Nanobody mutations against a Streptomyces winged helix-turn-helix protein

The target is a winged helix-turn-helix protein, or possibly one domain of it, from an unclassified Streptomyces.

Target sequence: MQAQMAQRMQDKREVWCLYVCIIPGRVAEWPEHYWPASHRGIPTIGQRGRVLKKLGYRRTLGAEPWDWQETEGRGGRVKLFASTEVIADA

Starting nanobody (VHH), numbered sequentially along the chain: QVQLQESGGGLVQAGGSLRLSCTASGRTSSIAVMGWFRQAPGKDREFVAAIIWSASTSDNAGSVKGRFTISRDNAKNTVYLQMNSLKPEDTAVYYCAATLFYIFRDDDFYAYWGQGTQVTVSS

Predicted starting complex, target first:
């Protein structure tokens, strides 16, 4: 299964959100974590790893880089998306 | 390189039902999520529902929960939006969209868009 990380709009601010994609299932039940709006920069690999552990997951690939992709939204705004393979800790 | 074609819009009385269809063609194997968005005149475009292309996992906006159902027929490269218990506030242009990412609600991640189909709900 995958964990993903992207920015979401909260209170007119973009904040980083990390979530675990549980498929099949209900998206509303996916485990997720929001960094505060005061968080500066992209969450580090270590920060993402601690969040995954808190959510009950770990990376299956160990030390490999996260997979990053980009797209353009309306008005040419760049949107970033990261993903990694995970497995439940239990 | 993905083309989307909506159909099924029209005029319906409040309390009625419509089913919208969206057929994808071209390089559809890369699609992760298909979604529906809507825009009423003078309002921002809003998320309605989305479904994972290869599975039955879906997400609905709270305003349509329990009334709208998204489903798929991958043999026909088609997603459906079944809209029940329609209200005048559901009046909008409905857009089908596709994305390569497991992102449901953020329209900035959807690279492919249909032309839109008008849904009008009379009181």

All structures and outcomes described here are computed predictions, and none comes from an experiment.

1. In the starting nanobody's CDR3, F101 rests against target Q69 and F81, and D106 forms a salt bridge with target K79. How does F101→T + D106→E compare with this first baseline? Result: Predicted affinity is higher, and the design becomes the baseline. T101 keeps the F81 contact, while E106 lies against target R8 and M9 and hydrogen bonds to the M9 backbone. Binder I103 shifts from target F81 to R8 and Y19, and binder Y102 loses a backbone hydrogen bond to Y19. Glutamate's longer reach and threonine's smaller size may let the loop settle differently, but this design cannot separate their effects.

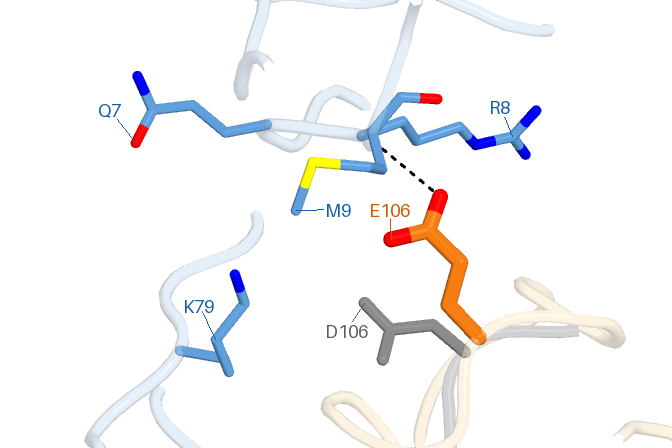
D106→E with target Q7, R8, M9 and K79, showing the old side chain in gray, the new one in orange and target residues in blue. These views use one predicted model apiece and draw its polar contacts as dashes; the discussion ignores those that don't recur across predictions.

2. CDR3 residue D108 forms a salt bridge with target R77 and touches K79, but also sits near the like charge of target E14. What does D108→N do? Result: The mutation is predicted to be neutral, so the baseline stays. N108 still touches K79, and its backbone hydrogen bonds to that of target G73. Losing the salt bridge may be offset by this bond and by less repulsion from E14.

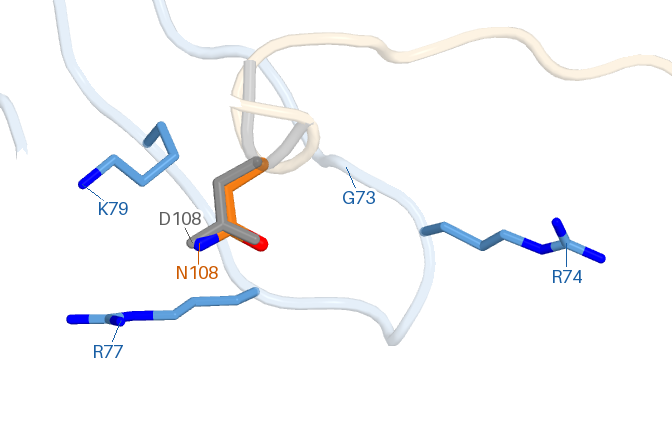
D108→N beside target G73, R74, R77 and K79.

3. What happens when D108→A trims the same binder side chain, near target E14, R77 and K79, to a methyl group? Result: Computed binding is about the same, and the baseline keeps D108. Alanine retains only the K79 contact, suggesting that aspartate's attraction and repulsion roughly cancel here.

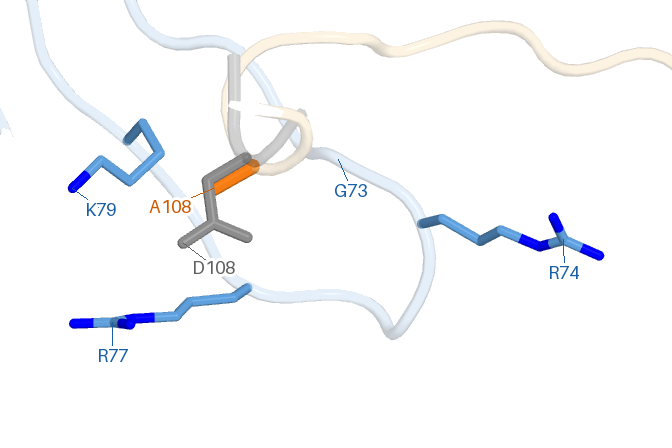
D108→A with target G73, R74, R77 and K79.

4. How does D108→Y fare, with an aromatic ring replacing the binder carboxylate that pairs with target R77? Result: The design scores below the baseline and is dropped. Y108 lies against target R77 and K79. Since asparagine and alanine also remove the charge and are tolerated, the ring's bulk is the likelier cost.

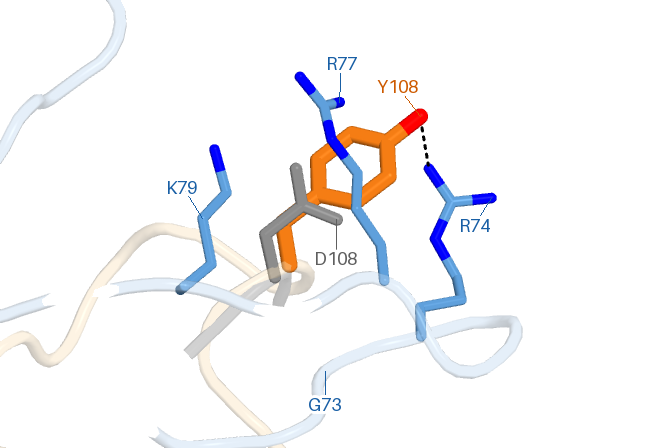
D108→Y alongside target G73, R74, R77 and K79.

5. In CDR2, I52 nestles against target I23 and W30, while binder D108 still pairs with target R77. What is the effect of I52→Y + D108→N? Result: The combination is predicted to be strongly deleterious and is not kept. The nanobody cannot be placed reliably on the target, so no new contacts can be read. D108→N alone is neutral, which points to tyrosine, perhaps too large for the space isoleucine fills.

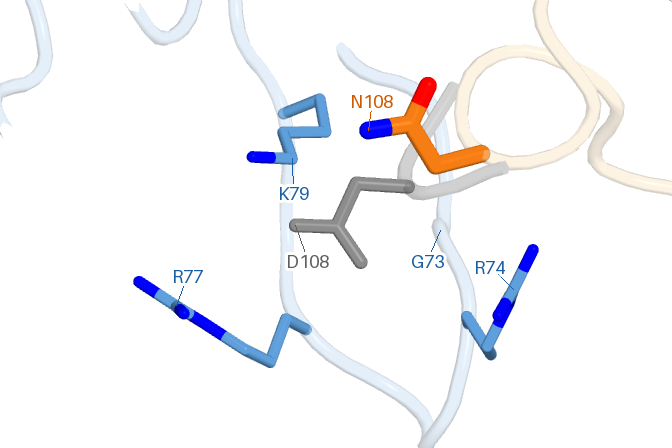
The D108→N mutation of this pair, with target G73, R74, R77 and K79.

6. The ring of CDR3 residue F104 contacts target V27 and W30. Does F104→L change predicted binding? Result: Computed binding goes up, and L104 joins the baseline. Leucine only grazes V27, while binder D108 gains a hydrogen bond to the backbone of target R74. Reduced local contact does not explain the gain, though a smaller side chain may help the rest of the loop seat itself.

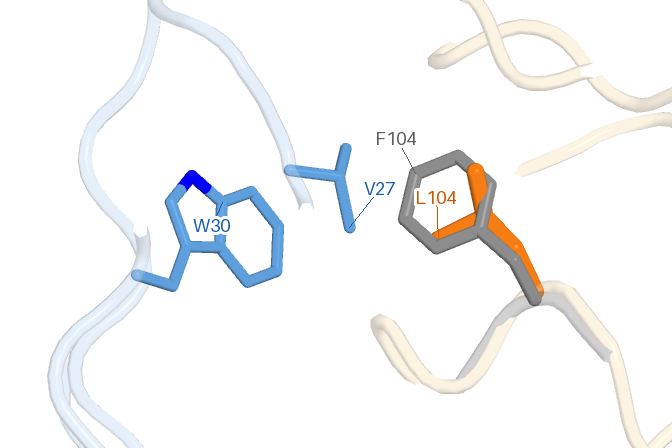
F104→L next to target V27 and W30.

7. What follows from I52→R, which puts a long, charged side chain where CDR2 meets target I23 and W30? Result: Predicted affinity is far lower, and I52 stays. No dependable binding arrangement emerges. This hydrophobic patch probably accommodates arginine's length and charge poorly.

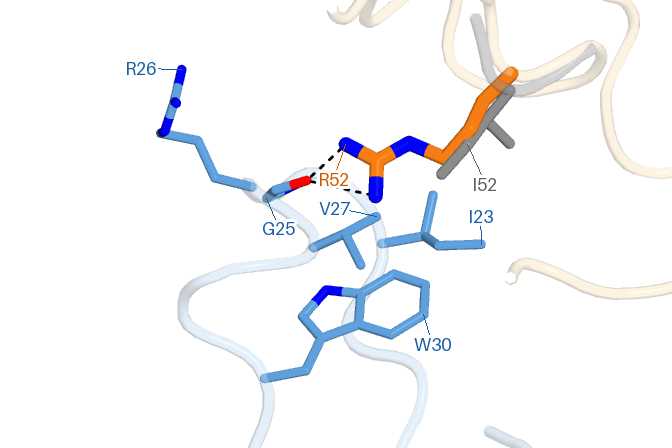
I52→R with target I23, G25, R26, V27 and W30.

8. In CDR3, Y102 touches target Q4, C21, I23 and W30 and makes a backbone hydrogen bond to Q4, while F109 leans on target A6 and K79. How does Y102→N + F109→N compare? Result: It scores far below the baseline and is discarded. The nanobody's position on the target becomes uncertain. Swapping both rings for small polar amides probably removes important nonpolar packing, although neither mutation can be blamed individually.

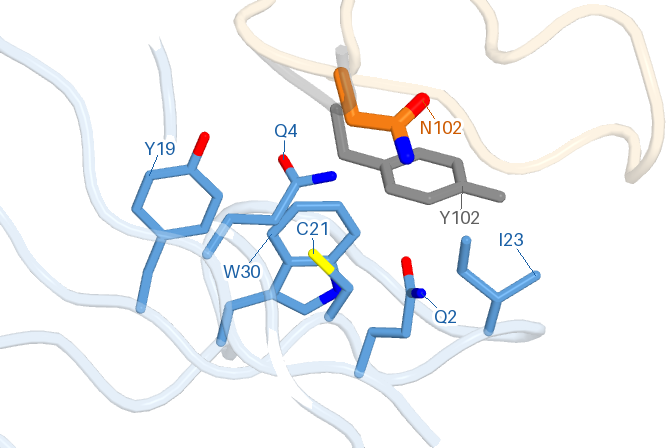
Y102→N among target Q2, Q4, Y19, C21, I23 and W30.

9. I52→W offers a larger hydrophobic side chain at the CDR2 position touching target I23 and W30. What is the predicted effect? Result: Computed binding goes down sharply, leaving the baseline as it is. Again the complex cannot be modelled with confidence. Tyrosine, arginine and tryptophan are all larger than isoleucine, so size or shape seems to matter here, and hydrophobicity alone is not enough.

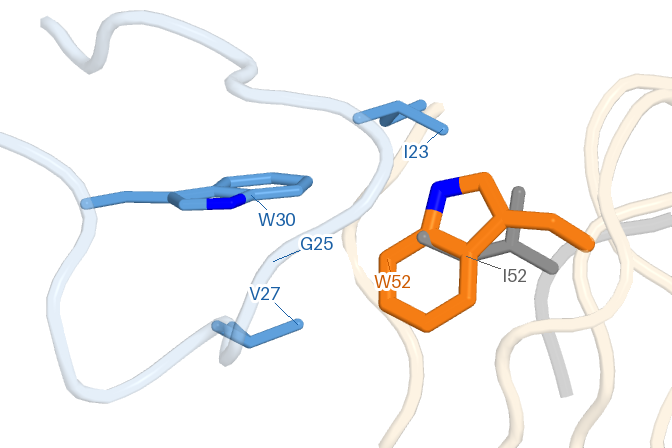
I52→W beside target I23, G25, V27 and W30.

10. Binder Y102 spans target Q4, C21, I23 and W30. What happens when Y102→L makes it aliphatic? Result: The mutation is predicted to diminish binding greatly and is rejected. Leucine reaches only C21. Binder I103 loses its contact with target R8, binder E106 its salt bridge to R8, and binder D108 its hydrogen bond to target R74. The broad ring may both cover this surface and hold the surrounding loop in place.

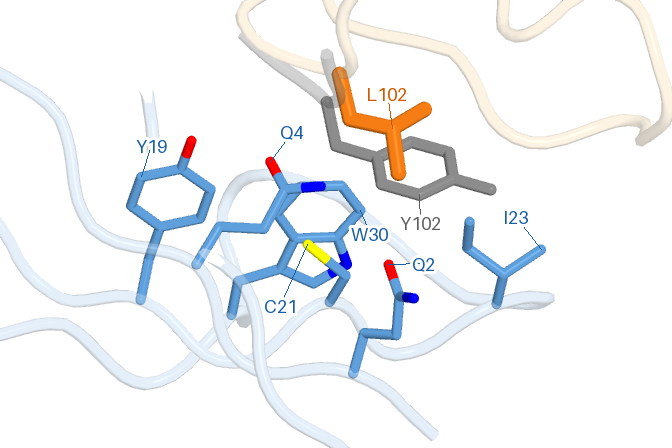
Y102→L with target Q2, Q4, Y19, C21, I23 and W30.

11. CDR2 residue A55 just brushes target I23, and CDR3 residue T99 has no persistent target contact. What does A55→G + T99→S do? Result: The pair is predicted to be beneficial, and both mutations enter the baseline. Neither new residue consistently touches the target, but binder D108 gains a salt bridge with target K79. Direct contacts do not explain the gain, which may reflect a change in loop shape or flexibility from either mutation.

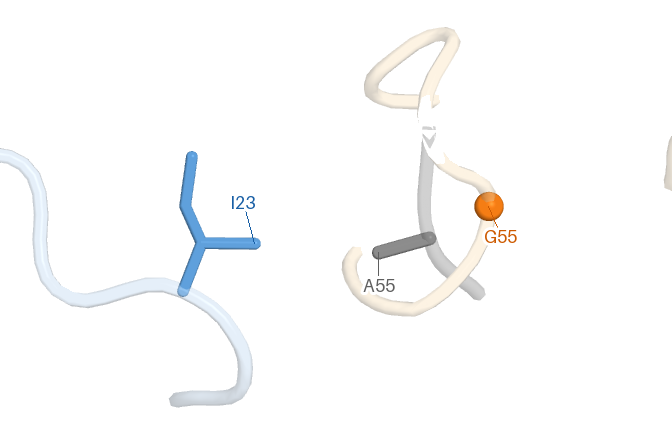
A55→G shown with target I23.

12. Within CDR3, I103 sits against target R8 and Y19, and D107 forms a salt bridge with target R74. How does I103→F + D107→G fare? Result: Predicted affinity is much lower, so neither mutation is kept. F103 spreads over target Q4, M5, A6, R8 and Y19, with a backbone hydrogen bond to Y19, while G107 merely skims target G73. The R74 salt bridge disappears, as do binder D108's hydrogen bond to R74 and binder L100's contact with target F81. These losses may outweigh the ring's wider contact, or the ring itself may displace the loop.

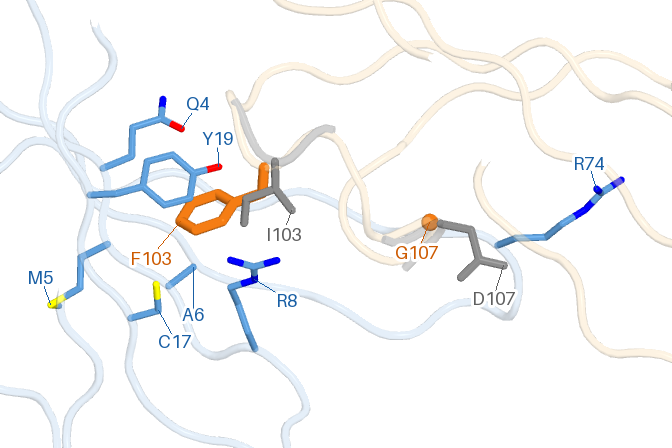
I103→F + D107→G with target Q4, M5, A6, R8, C17, Y19 and R74.

13. CDR3 residue F109 contacts target A6 and K79. What comes of enlarging its ring with F109→W? Result: The mutation is predicted to boost binding, and this design becomes the baseline. W109 keeps those contacts, adds target T71, L80 and F81, and hydrogen bonds to the backbone of target Q7. Binder E106 also regains contact with target M9. The indole likely suits these strands because it offers both a wider face and an NH donor that phenylalanine lacks.

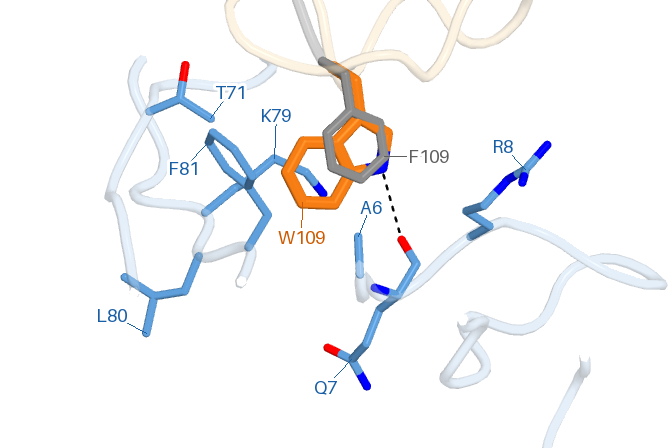
F109→W among target A6, Q7, R8, T71, K79, L80 and F81.

14. Y102→F removes the hydroxyl from the binder ring that lies across target Q4, C21, I23 and W30. How does it compare? Result: Predicted affinity is essentially unchanged, and the baseline retains Y102. Phenylalanine preserves the same contacts, including the backbone hydrogen bond to Q4. Set beside the leucine design, this suggests that the ring matters and the hydroxyl is dispensable.

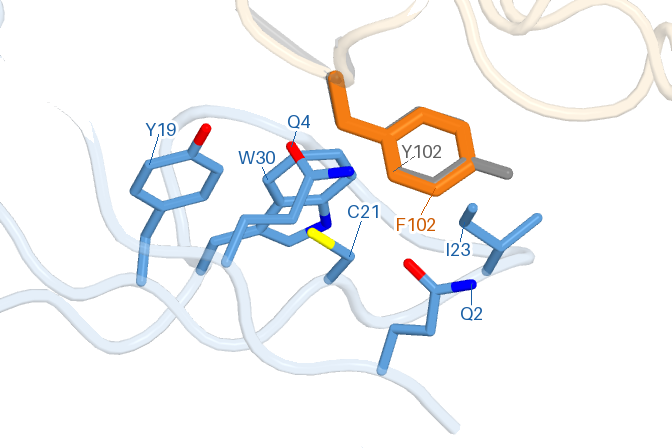
Y102→F beside target Q2, Q4, Y19, C21, I23 and W30.

15. Binder D107 pairs with the positive charge of target R74. What is the effect of D107→T? Result: The design scores below the baseline, so D107 stays. Threonine makes only glancing contact with R74, although binder L104 picks up target W30. The lost salt bridge is the likely cost, consistent with the design containing D107→G.

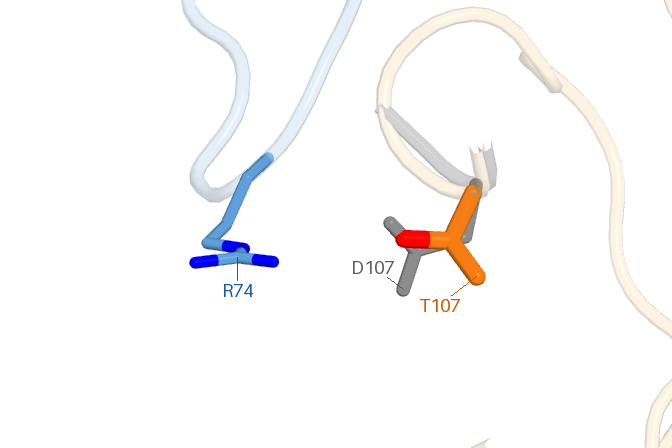
D107→T next to target R74.

16. Binder T101 touches target F81. What happens when T101→F restores the starting residue? Result: Computed binding goes down steeply, and T101 is retained. F101 reaches target Q69, T71 and F81, but binder L100 loses target F81, binder Y102 loses its hydrogen bond to target Q4, and binder I103 loses target R8. The ring appears to gain contacts at its neighbors' expense. Threonine may therefore have contributed in the first design, although the surrounding sequence now differs.

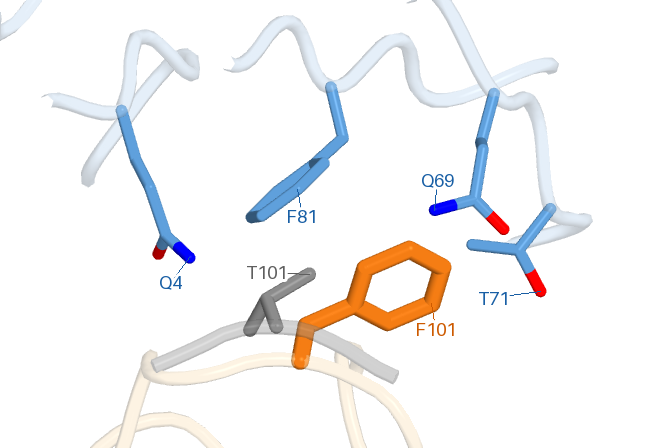
T101→F with target Q4, Q69, T71 and F81.

17. In CDR3, Y102 covers target Q4, C21, I23 and W30, while Y110 lightly touches target E72. How does Y102→R + Y110→N fare? Result: The pair is predicted to be highly deleterious and is not adopted. No reliable placement on the target is found. Losing the ring at 102 is a plausible cause, given the other substitutions there, but Y110→N may also contribute.

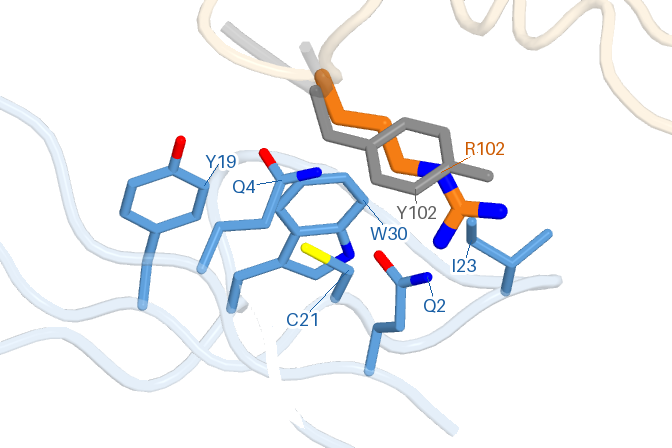
Y102→R overlaid on the baseline's pose, with target Q2, Q4, Y19, C21, I23 and W30.

The best design overall carries A55→G + T99→S + F101→T + F104→L + D106→E + F109→W. Its predicted affinity is far higher than the starting nanobody's, and its interface is modelled with confidence.

Final sequence: QVQLQESGGGLVQAGGSLRLSCTASGRTSSIAVMGWFRQAPGKDREFVAAIIWSGSTSDNAGSVKGRFTISRDNAKNTVYLQMNSLKPEDTAVYYCAASLTYILREDDWYAYWGQGTQVTVSS

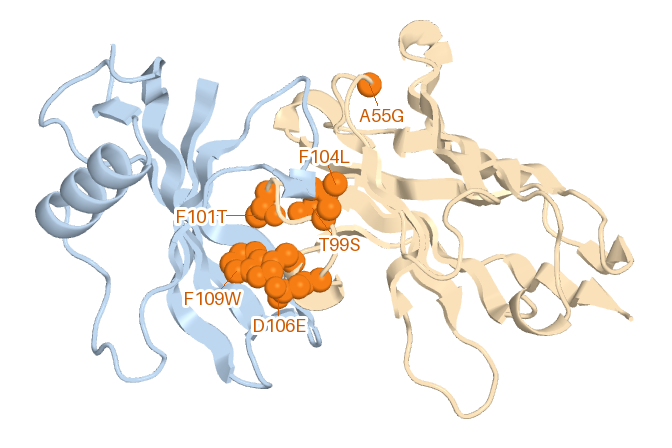
The whole final complex, with the target in pale blue, the binder in pale orange and side chains that differ from the start as orange spheres.

Against this target, the predictions favor an interface carried mainly by CDR3 and anchored by aromatic rings. Binder position 102 takes tyrosine or phenylalanine against target Q4, C21, I23 and W30. Position 109 prefers tryptophan, which covers target A6, T71 and K79 through F81 and bonds to the Q7 backbone. In CDR2, the compact, hydrophobic I52 suits target I23 and W30.

Around these anchors, the predictions favor a small residue such as threonine at binder position 101 and an acid at 107 facing target R74. Leucine is preferred to phenylalanine at 104, and 108 accepts aspartate, asparagine or alanine. The best design also places I103 against target R8 and Y19 and E106 against target R8 and M9, though their individual contributions, like those of binder G55 and S99, are unresolved.

The changes to avoid, by these predictions, are larger side chains at binder position 52, bulky rings at 101 or 108, loss of the ring at 102 and loss of the charge at 107. Extra contacts at a mutated position are a poor guide to predicted affinity when the rest of the loop gives up its own.